Substitutions in an antibody Fv modelled against a DUF982 protein

The target was a DUF982 domain-containing protein from Aquibium oceanicum.

Target sequence: MMKDRRFKSSIVIEPRLGRVREVRSLREAAEALLRDWPGDDLPKRQKAMATCLSALKGDVQPHRARRDFIEAAREARLLMGD

Starting Fv, numbered sequentially along each chain: VH: EVQLVESGGGLVKPGGSLKLSCAASGFTFSIYKMSWVRQTPEKRLEWVAMINHNGSEKYYPDSVKGRFTISRDNAKNTLYLQMSSLRSEDTAMYYCARPSADGALEYWGQGTLVTVSA VL: DIQMTQSPASQSASLGESVTITCLASQTVSKYLAWYQQKPGKSPQLLIYAASNRADGVPSRFSGSGSGTKFSFKISSLQAEDFVSYYCQQTYSYPQTFGGGTKLEIK

Backbone model:
């Protein structure tokens, strides 16, 4: 059974030039990885998706998914602030 | 509407100091990286400094490293460039700019002129 | 540091023609290459980011292409307002260096 959990602090990404999105939870992070990434072949995107899904299942802590999401956003040149 | 307005330029002698300001409005300043870029009299563009959203990371080219310091005050929506040990080759129009996440400079101010002359 | 070599430094052309400006990077910048337009007395304005994406409001006659070390910027069907200066910039790594510029002049 999946359960959304919030990050201790939000992450800001820029999926389109001049348009920012605040990512506050596991569900929002997984949704951004699906819909806002420039492609699905980036290795850290794949890792972050796996960790987000594991955290939604309760198998890992949310801070692990948060860390992996930040690294995926940096890889994709989407990261504005964390 | 995004606005960036530079100020503090002027005439200064070699070896002197000057502090530039950039007043930002129309966006959430505290979540954006900010940059300074200069344009020489020969019309060459040079990136001069970048600061991340909270000021924890700062980057400079070798030409200004150790002489220029970028800083920000997020409570005042203001970006700064402290320049010291100025040289004639620092003469330029100085622009405040807002980079996107991939580094492209989406918005530029009007510039403030710095002239370094004896 | 990554050197950006922009060519030509100046170019003459007539209304309605097409022109291409080239930037060469001394090492790969992936797709992280921007193009700017600068009108006399004004600050630069972003036209193209990430090699090929037009910024909002930029007419479709402006286009960019390339990756790695070689990049092209094309203006199709030149309008009178297009006879100004253009710069590339690599945004891949610090220092994020600019090309030397191209001044486009009407014949």
């Amino acid at each position: 059974m999946m359960k959304d959990r919030r990050f201790k602090s939000s992450i800001v990404i820029e999926p389109r030039l001049g348009r920012v999105r605040e990512v506050r939870s596991l569900r929002e992070a997984a949704e951004a990885l699906l819909r806002d990434w420039p492609g699905d072949d980036l290795p850290k995107r794949q890792k972050a998706m796996a960790t987000c899904l594991s955290a939604l299942k309760g198998d890992v802590q949310p801070h692990r998914a948060r860390r992996d999401f930040i690294e995926a956003a940096r890889e994709a040149r989407l990261l504005m602030g964390d | 509407e995004v606005q960036l307005v530079e100020s503090g330029g002027g005439l200064v002698k070699p070896g002197g100091s000057l502090k530039l300001s950039c007043a930002a409005s129309g966006f959430t300043f505290s979540i954006y990286k900010m940059s300074w870029v200069r344009q020489t009299p020969e019309k060459r563009l040079e990136w001069v400094a970048m600061i991340n959203h909270n000021g924890s990371e700062k980057y400079y080219p070798d030409s200004v490293k150790g002489r220029f310091t970028i800083s920000r005050d997020n409570a005042k929506n203001t970006l700064y460039l402290q320049m010291s040990s100025l040289r004639s080759e620092d003469t330029a129009m100085y622009y405040c700019a807002r980079p996107s996440a991939d580094g492209a400079l989406e918005y530029w101010g009007q510039g403030t002129l710095v002239t370094v002359s004896a | 540091d990554i050197q950006m070599t922009q060519s030509p430094a100046s170019q003459s052309a007539s209304l309605g023609e097409s022109v291409t400006i080239t930037c060469l990077a001394s090492q790969t910048v992936s797709k992280y290459l921007a193009w700017y337009q600068q009108k006399p007395g004004k600050s630069p304005q972003l036209l193209i980011y990430a090699a090929s994406n037009r910024a909002d409001g930029v007419p479709s006659r402006f286009s960019g292409s390339g990756s790695g070390t070689k990049f092209s910027f094309k203006i199709s069907s030149l309008q009178a307002e297009d006879f100004v200066s253009y710069y590339c910039q690599q945004t891949y790594s610090y220092p994020q260096t600019f090309g030397g510029g191209t001044k486009l002049e009407i014949k």

No experimental measurements were used, so all structures and binding effects described here are computational predictions.

The first variant changed heavy-chain Arg98 to Gly in CDR-H3, light-chain Tyr32 to Ser in CDR-L1 and light-chain Ala55 to Ser in CDR-L2. It was predicted to bind far worse than the starting design. The original residues had grazed target Gly18, rested against target Arg77 and brushed target Leu17, respectively. The variant had no reliable binding position, so its contacts could not be read. The starting design remained the template, the best design so far.

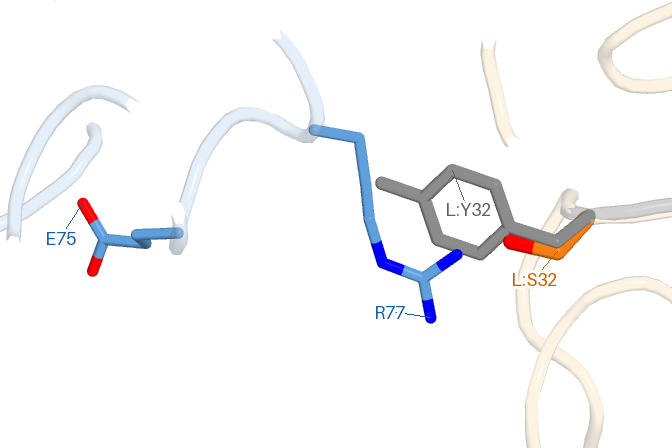
Light-chain Tyr32 to Ser, overlaid on the template's pose near target Glu75 and Arg77, with the old side chain gray, the new one orange and target residues blue. Dashes in these pictures mark polar contacts in a single prediction; the discussion ignores those that don't recur across predictions.

Heavy-chain Pro99 to Thr in CDR-H3, light-chain Tyr32 to Glu and light-chain Thr91 to Arg in CDR-L3 together left the modelled interaction about the same. Thr99, like the proline, only skimmed target Met80. Glu32 still lay against target Arg77 and added a salt bridge. Arg91 kept the backbone hydrogen bond to that arginine but brought a positive charge close to it, so attraction and repulsion may have cancelled. The template was unchanged.

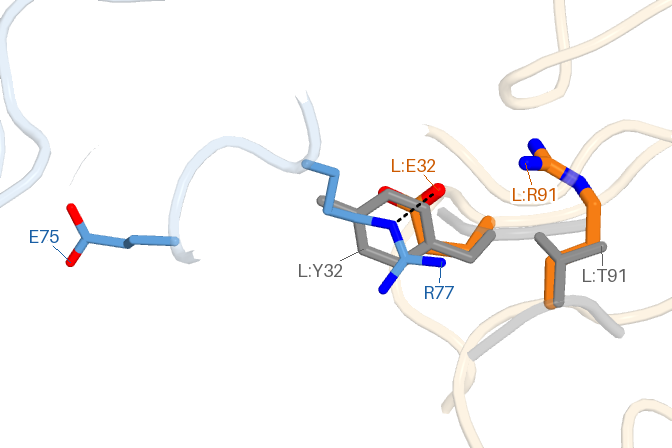
Light-chain Tyr32 to Glu and Thr91 to Arg, with target Glu75 and Arg77.

Heavy-chain Ala101 to Tyr, alone in CDR-H3, was strongly disfavored by the calculation. The alanine had hydrogen-bonded through its backbone to target Glu14 and nestled against target Leu78 and Met80. With tyrosine, no convincing complex emerged, suggesting that this close fit left too little room for an aromatic ring.

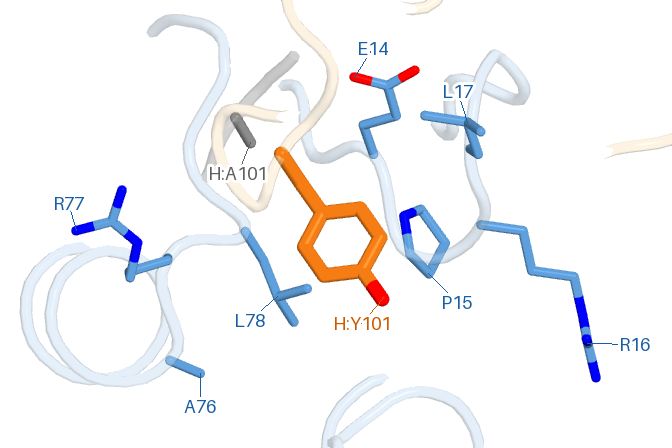
Heavy-chain Ala101 to Tyr, with target Glu14 through Leu17 and Ala76 through Leu78.

The next variant combined heavy-chain Tyr32 to Lys in CDR-H1 with heavy-chain Ser100 to Trp and Glu106 to Ile in CDR-H3. The modelled interaction became much weaker. Tyr32 had covered target Val20 and Met80, Ser100 had lightly touched target Glu14, Leu17 and Met80, and Glu106 had leaned on Leu17. A charge beside hydrophobic residues or a bulky ring replacing serine could each have been costly, but the variant's placement was too uncertain to tell.

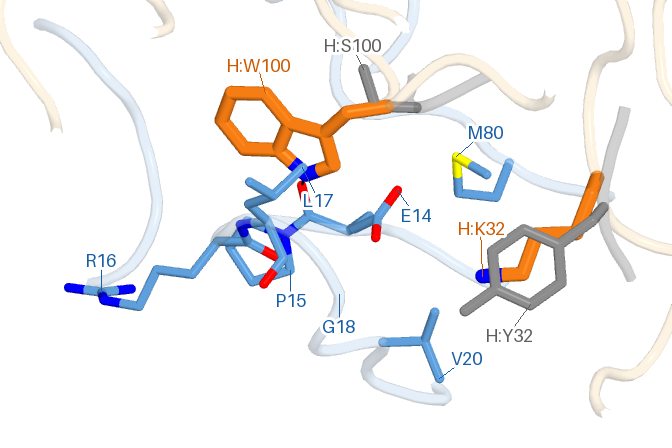
Heavy-chain Ser100 to Trp and Tyr32 to Lys, with target Glu14 through Gly18, Val20 and Met80.

Changing heavy-chain Tyr32 to Val and light-chain Tyr32 to Asn was expected to hurt binding. Valine still met target Val20 and Met80, and asparagine still met target Arg77. Heavy-chain Asp102 even gained a salt bridge to Arg77, and heavy-chain Glu106 a hydrogen bond to the backbone of target Gly18. These contacts did not explain the decline, although the smaller side chains may have buried less surface than the rings.

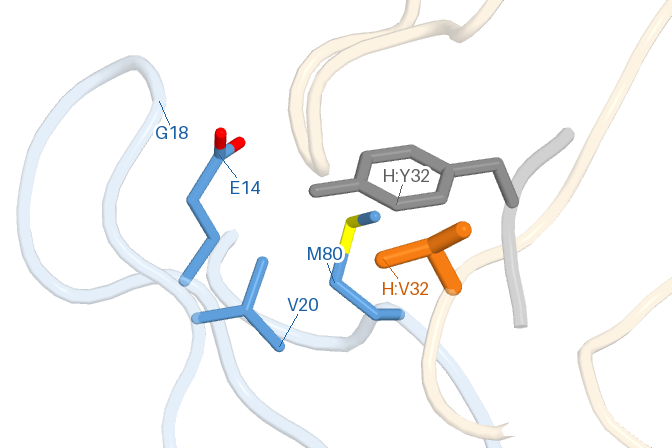
Heavy-chain Tyr32 to Val, with target Glu14, Gly18, Val20 and Met80.

With heavy-chain Ile31 to Gln in CDR-H1, heavy-chain Ser100 to Glu and light-chain Thr91 to Arg, predicted binding was far worse, and the Fv found no dependable position. Ile31 had made hydrophobic contact with target Val12 and Val20, which a polar amide would suit less well. Glu100 might also have been repelled by target Glu14, and Arg91 by target Arg77.

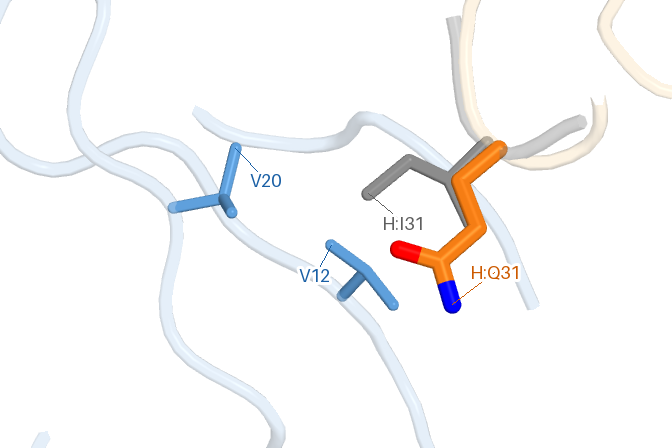
Heavy-chain Ile31 to Gln, overlaid on the template's pose near target Val12 and Val20.

Heavy-chain Ala101 to Tyr, paired with heavy-chain Glu106 to His, greatly weakened the modelled interaction. Histidine removed a negative charge that had sat near target Glu14, but no trustworthy arrangement resulted. Tyr101 alone had already produced a large predicted loss, so little could be learned about position 106.

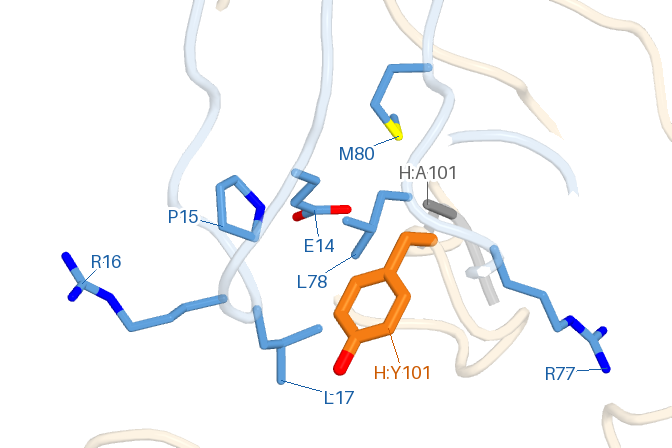
Heavy-chain Ala101 to Tyr, with target Glu14 through Leu17, Arg77, Leu78 and Met80.

Heavy-chain Ser100 to Phe, on its own, was predicted to bind much worse. Serine had made only glancing contact with target Glu14, Leu17 and Met80, yet phenylalanine left the complex without a well-defined geometry. Light contact need not mean spare room: a large ring here probably crowded the interface or disturbed CDR-H3.

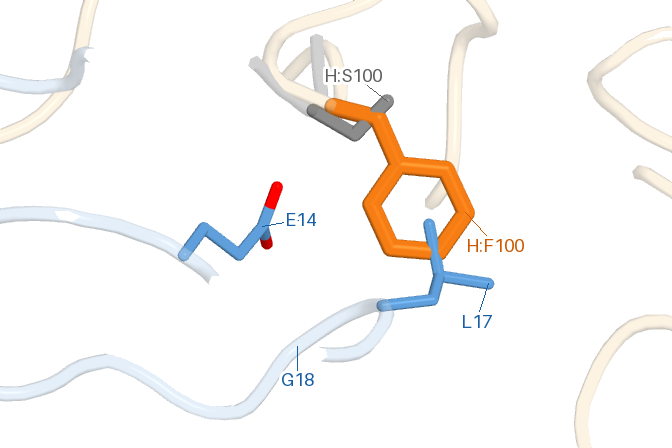
Heavy-chain Ser100 to Phe, overlaid on the template's pose near target Glu14, Leu17 and Gly18.

Light-chain Ala55 to Val, Thr91 to Val and Tyr94 to Phe, the latter two in CDR-L3, were together favored by the calculation. Where alanine had only brushed target Leu17, the larger valine pressed against it. Val91 preserved the hydrogen bond to target Arg77, which came from the backbone and needed no threonine hydroxyl. Position 94 had no persistent target contact either way. Better hydrophobic contact with Leu17 was a plausible cause, though not isolated. All three substitutions entered the template.

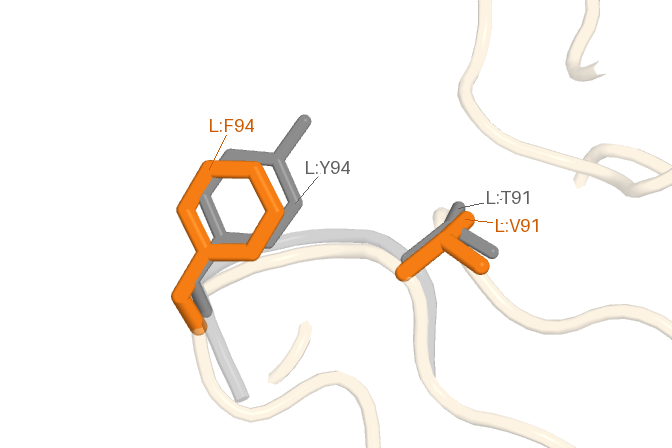
Light-chain Thr91 to Val and Tyr94 to Phe, with no target residue near enough to be drawn.

On this template, heavy-chain Pro99 to Gly and Glu106 to Asp made the modelled interaction stronger. Neither proline nor glycine held a lasting target contact, and aspartate, like glutamate, lay against target Leu17 with its charge near target Glu14. The contacts therefore offered no explanation; a more flexible backbone or a shorter acid may have let CDR-H3 settle better. Both substitutions were carried forward.

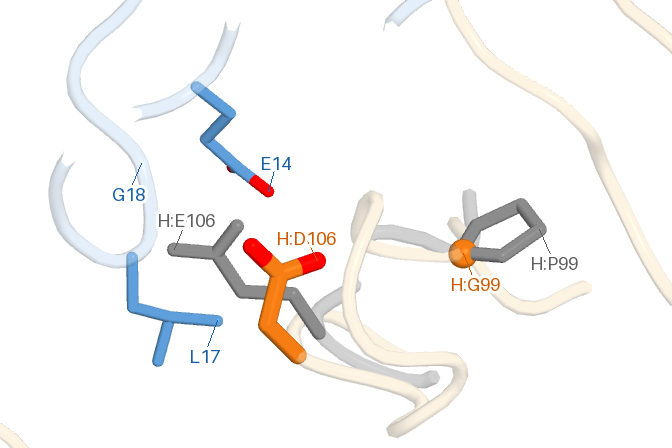
Heavy-chain Glu106 to Asp and Pro99 to Gly, with target Glu14, Leu17 and Gly18.

Heavy-chain Arg98 to Asn, heavy-chain Ser100 to Asp and light-chain Asp56 to Ala in CDR-L2 were together expected to hurt badly. Arg98 had grazed target Gly18, Ser100 had skimmed target Glu14 and Leu17, and Asp56 had no consistent partner. The variant could not be placed reliably. An added acid near Glu14 was one possible cause, and the missing arginine another.

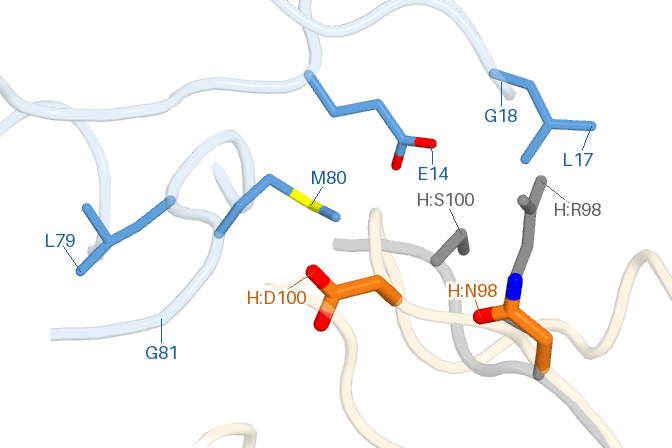
Heavy-chain Ser100 to Asp and Arg98 to Asn, overlaid on the template's pose near target Glu14, Leu17, Gly18 and Leu79 through Gly81.

A variant with heavy-chain Asp106 to His, light-chain Tyr32 to Gln and light-chain framework Tyr49 to Leu was predicted to bind worse. His106 and Leu49 both maintained contact with target Leu17, and the charge conflict with target Glu14 disappeared. Gln32 gained a hydrogen bond to target Arg77, and heavy-chain Asp102 a salt bridge. However, light-chain Tyr92 lost its backbone hydrogen bond to Arg77, and heavy-chain His53 its hydrogen bond to target Asp82. Those losses, or the missing aromatic surface, may have outweighed the gains.

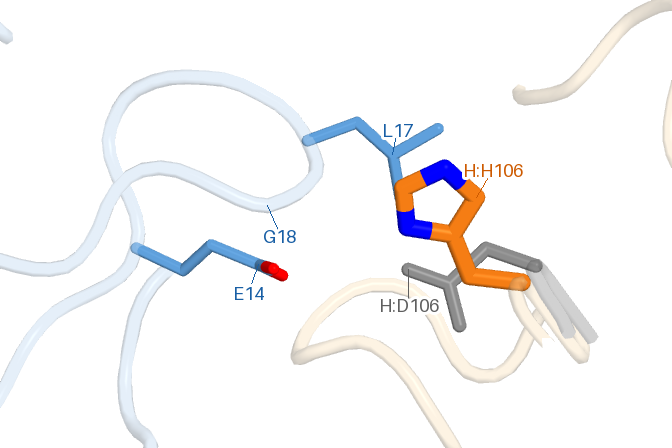
Heavy-chain Asp106 to His, with target Glu14, Leu17 and Gly18.

Tested alone, heavy-chain Arg98 to Asn made the modelled interaction far weaker. The faint contact with target Gly18 vanished, and heavy-chain Asp106 no longer sat close to target Glu14. So small a contact could hardly explain the loss. Arginine at the base of CDR-H3 often supports the loop's shape, a role that would fit the outcomes of all the variants lacking it.

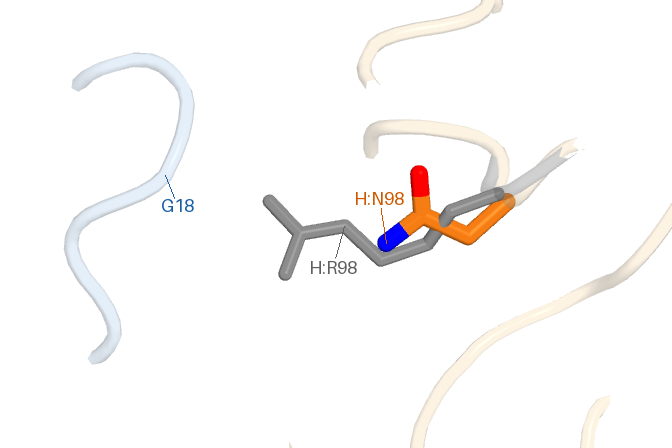
Heavy-chain Arg98 to Asn, with target Gly18.

The calculation strongly disfavored heavy-chain Tyr32 to Ile combined with light-chain Tyr92 to Asp in CDR-L3. Isoleucine retained contact with target Met80, but Asp92 lost the backbone hydrogen bond to target Arg77 and scarcely reached it, despite their opposite charges. Heavy-chain His53 also lost its bond to target Asp82. New contacts from heavy-chain Ile31 to target Val12 and heavy-chain Ala101 to Met80 apparently did not compensate.

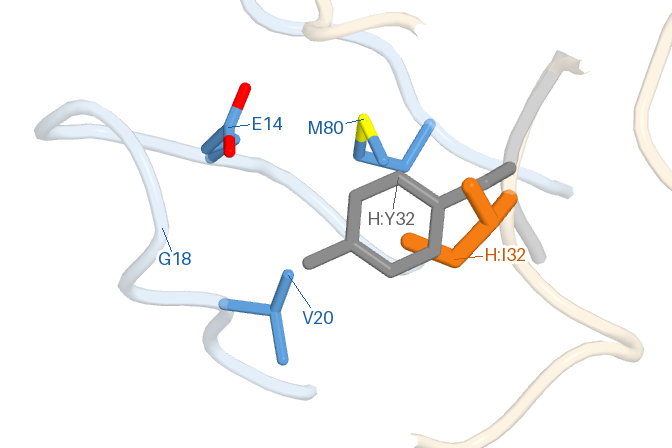
Heavy-chain Tyr32 to Ile, with target Glu14, Gly18, Val20 and Met80.

Heavy-chain Asp102 to Trp in CDR-H3, with light-chain Tyr32 to Arg, was predicted to bind much worse. Asp102 had made a backbone hydrogen bond to target Arg77. Tryptophan instead lay along target Glu14 through Leu17 and hydrogen-bonded to the Glu14 backbone, while Arg32 set a positive charge against Arg77. Light-chain Val91 lost its bond to Arg77, light-chain Val55 its contact with Leu17, and heavy-chain His53 its bond to target Asp82. Bulk and repulsion may both have displaced established contacts.

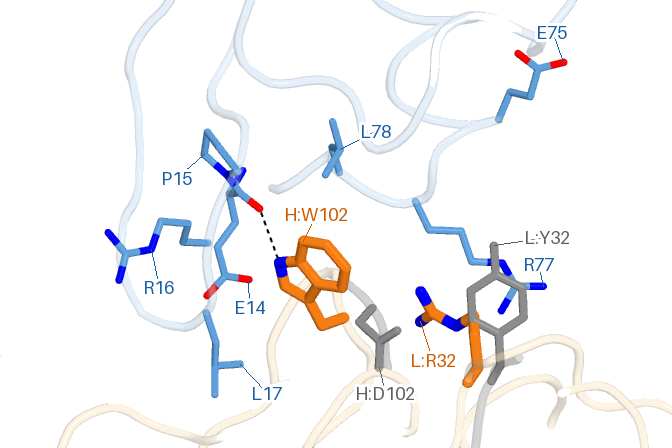
Heavy-chain Asp102 to Trp and light-chain Tyr32 to Arg, with target Glu14 through Leu17, Glu75, Arg77 and Leu78.

Heavy-chain His53 to Arg, alone in CDR-H2, was expected to help binding. Histidine had rested on target Gly81 and hydrogen-bonded to target Asp82. Arginine gave up that bond but stayed against Gly81 and formed a hydrogen bond between their backbones, while heavy-chain Lys33 also came into contact with Gly81. No salt bridge to Asp82 appeared, so the gain may have come from a closer fit around the glycine. This variant became the template.

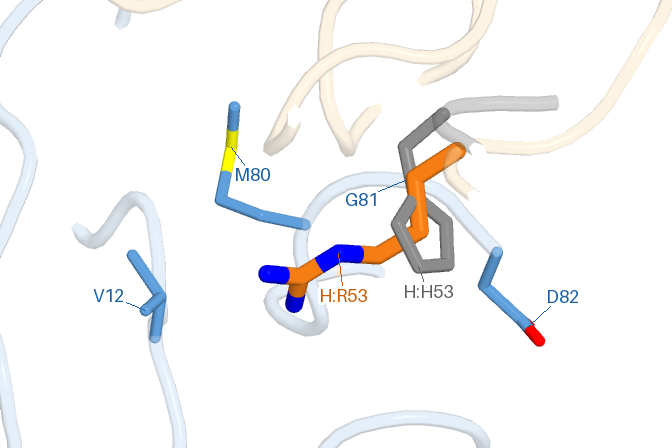
Heavy-chain His53 to Arg, with target Val12, Met80, Gly81 and Asp82.

After heavy-chain Ile31 to Leu and Asn52 to Asp in CDR-H2, the modelled interaction was much weaker. Ile31 had lain against target Val20 and Met80 and shared a backbone hydrogen bond with target Gly81; leucine only grazed target Val12, Val20 and Met80. Asn52 had skimmed Gly81 and target Asp82, whereas aspartate put a like charge near Asp82. Heavy-chain Lys33 lost contact with Gly81, and heavy-chain Arg53 traded its Gly81 hydrogen bond for one to the Met80 backbone. Altered branching, repulsion or both could have loosened this region.

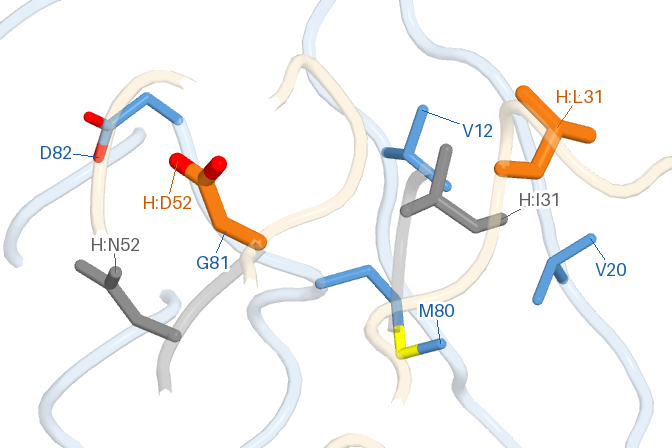
Heavy-chain Ile31 to Leu and Asn52 to Asp, with target Val12, Val20 and Met80 through Asp82.

Heavy-chain Ser100 to Lys with light-chain Tyr32 to His was disfavored by the calculation. Lysine turned a glancing contact with target Glu14 into a salt bridge, histidine stayed against target Arg77, and heavy-chain Lys33 and Ala101 gained contacts with target Asp82 and Met80, respectively. Yet heavy-chain Asp106 left target Leu17, and light-chain Asp56 lost a salt bridge that the template made with target Arg19. Accommodating the longer side chain may have cost more than its charge repaid.

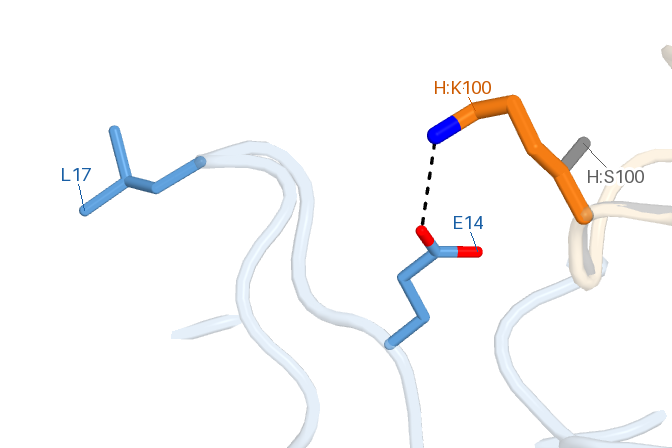
Heavy-chain Ser100 to Lys, with target Glu14 and Leu17.

The best design overall was the template carrying heavy-chain His53 to Arg, Pro99 to Gly and Glu106 to Asp, and light-chain Ala55 to Val, Thr91 to Val and Tyr94 to Phe. It was predicted to bind far better than the starting Fv, with a confidently modelled interface.

Final Fv: VH: EVQLVESGGGLVKPGGSLKLSCAASGFTFSIYKMSWVRQTPEKRLEWVAMINRNGSEKYYPDSVKGRFTISRDNAKNTLYLQMSSLRSEDTAMYYCARGSADGALDYWGQGTLVTVSA VL: DIQMTQSPASQSASLGESVTITCLASQTVSKYLAWYQQKPGKSPQLLIYAASNRVDGVPSRFSGSGSGTKFSFKISSLQAEDFVSYYCQQVYSFPQTFGGGTKLEIK

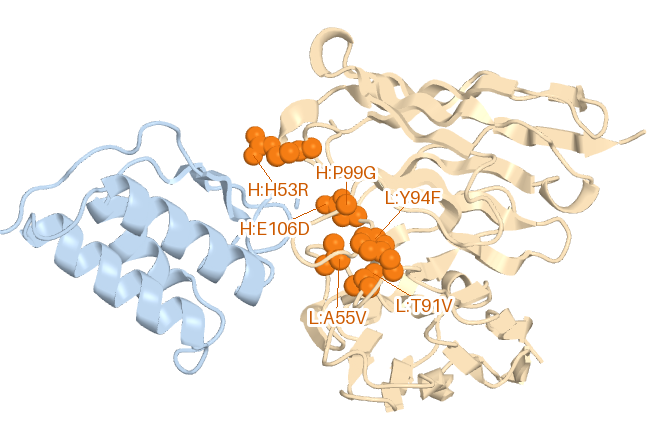
The whole final complex, with the target pale blue, the Fv pale orange and side chains differing from the start as orange spheres.

Against this target, the predictions favor hydrophobic contact around Leu17, supplied by light-chain Tyr49 and Val55 alongside heavy-chain Asp106, and around Val20 and Met80, supplied by heavy-chain Ile31 and Tyr32. Target Arg77 was held by the light-chain Tyr32 ring and by backbone hydrogen bonds from light-chain Val91 and Tyr92 and heavy-chain Asp102. At target Gly81, they favor heavy-chain Arg53, whose backbone bonded to it along with that of Ile31. Light-chain Asp56 provided an acidic partner for target Arg16 and Arg19.

In CDR-H3, the predictions favor keeping Arg98, with small residues at Ser100 and Ala101 beside target Glu14 and Leu78. They argue against aromatic rings at those two positions and, less firmly because the substitutions came in groups, against replacing heavy-chain Ile31 or Tyr32 or adding like charges near target Arg77 and Asp82. They favor preserving the close fit and its backbone hydrogen bonds over adding salt bridges at their expense.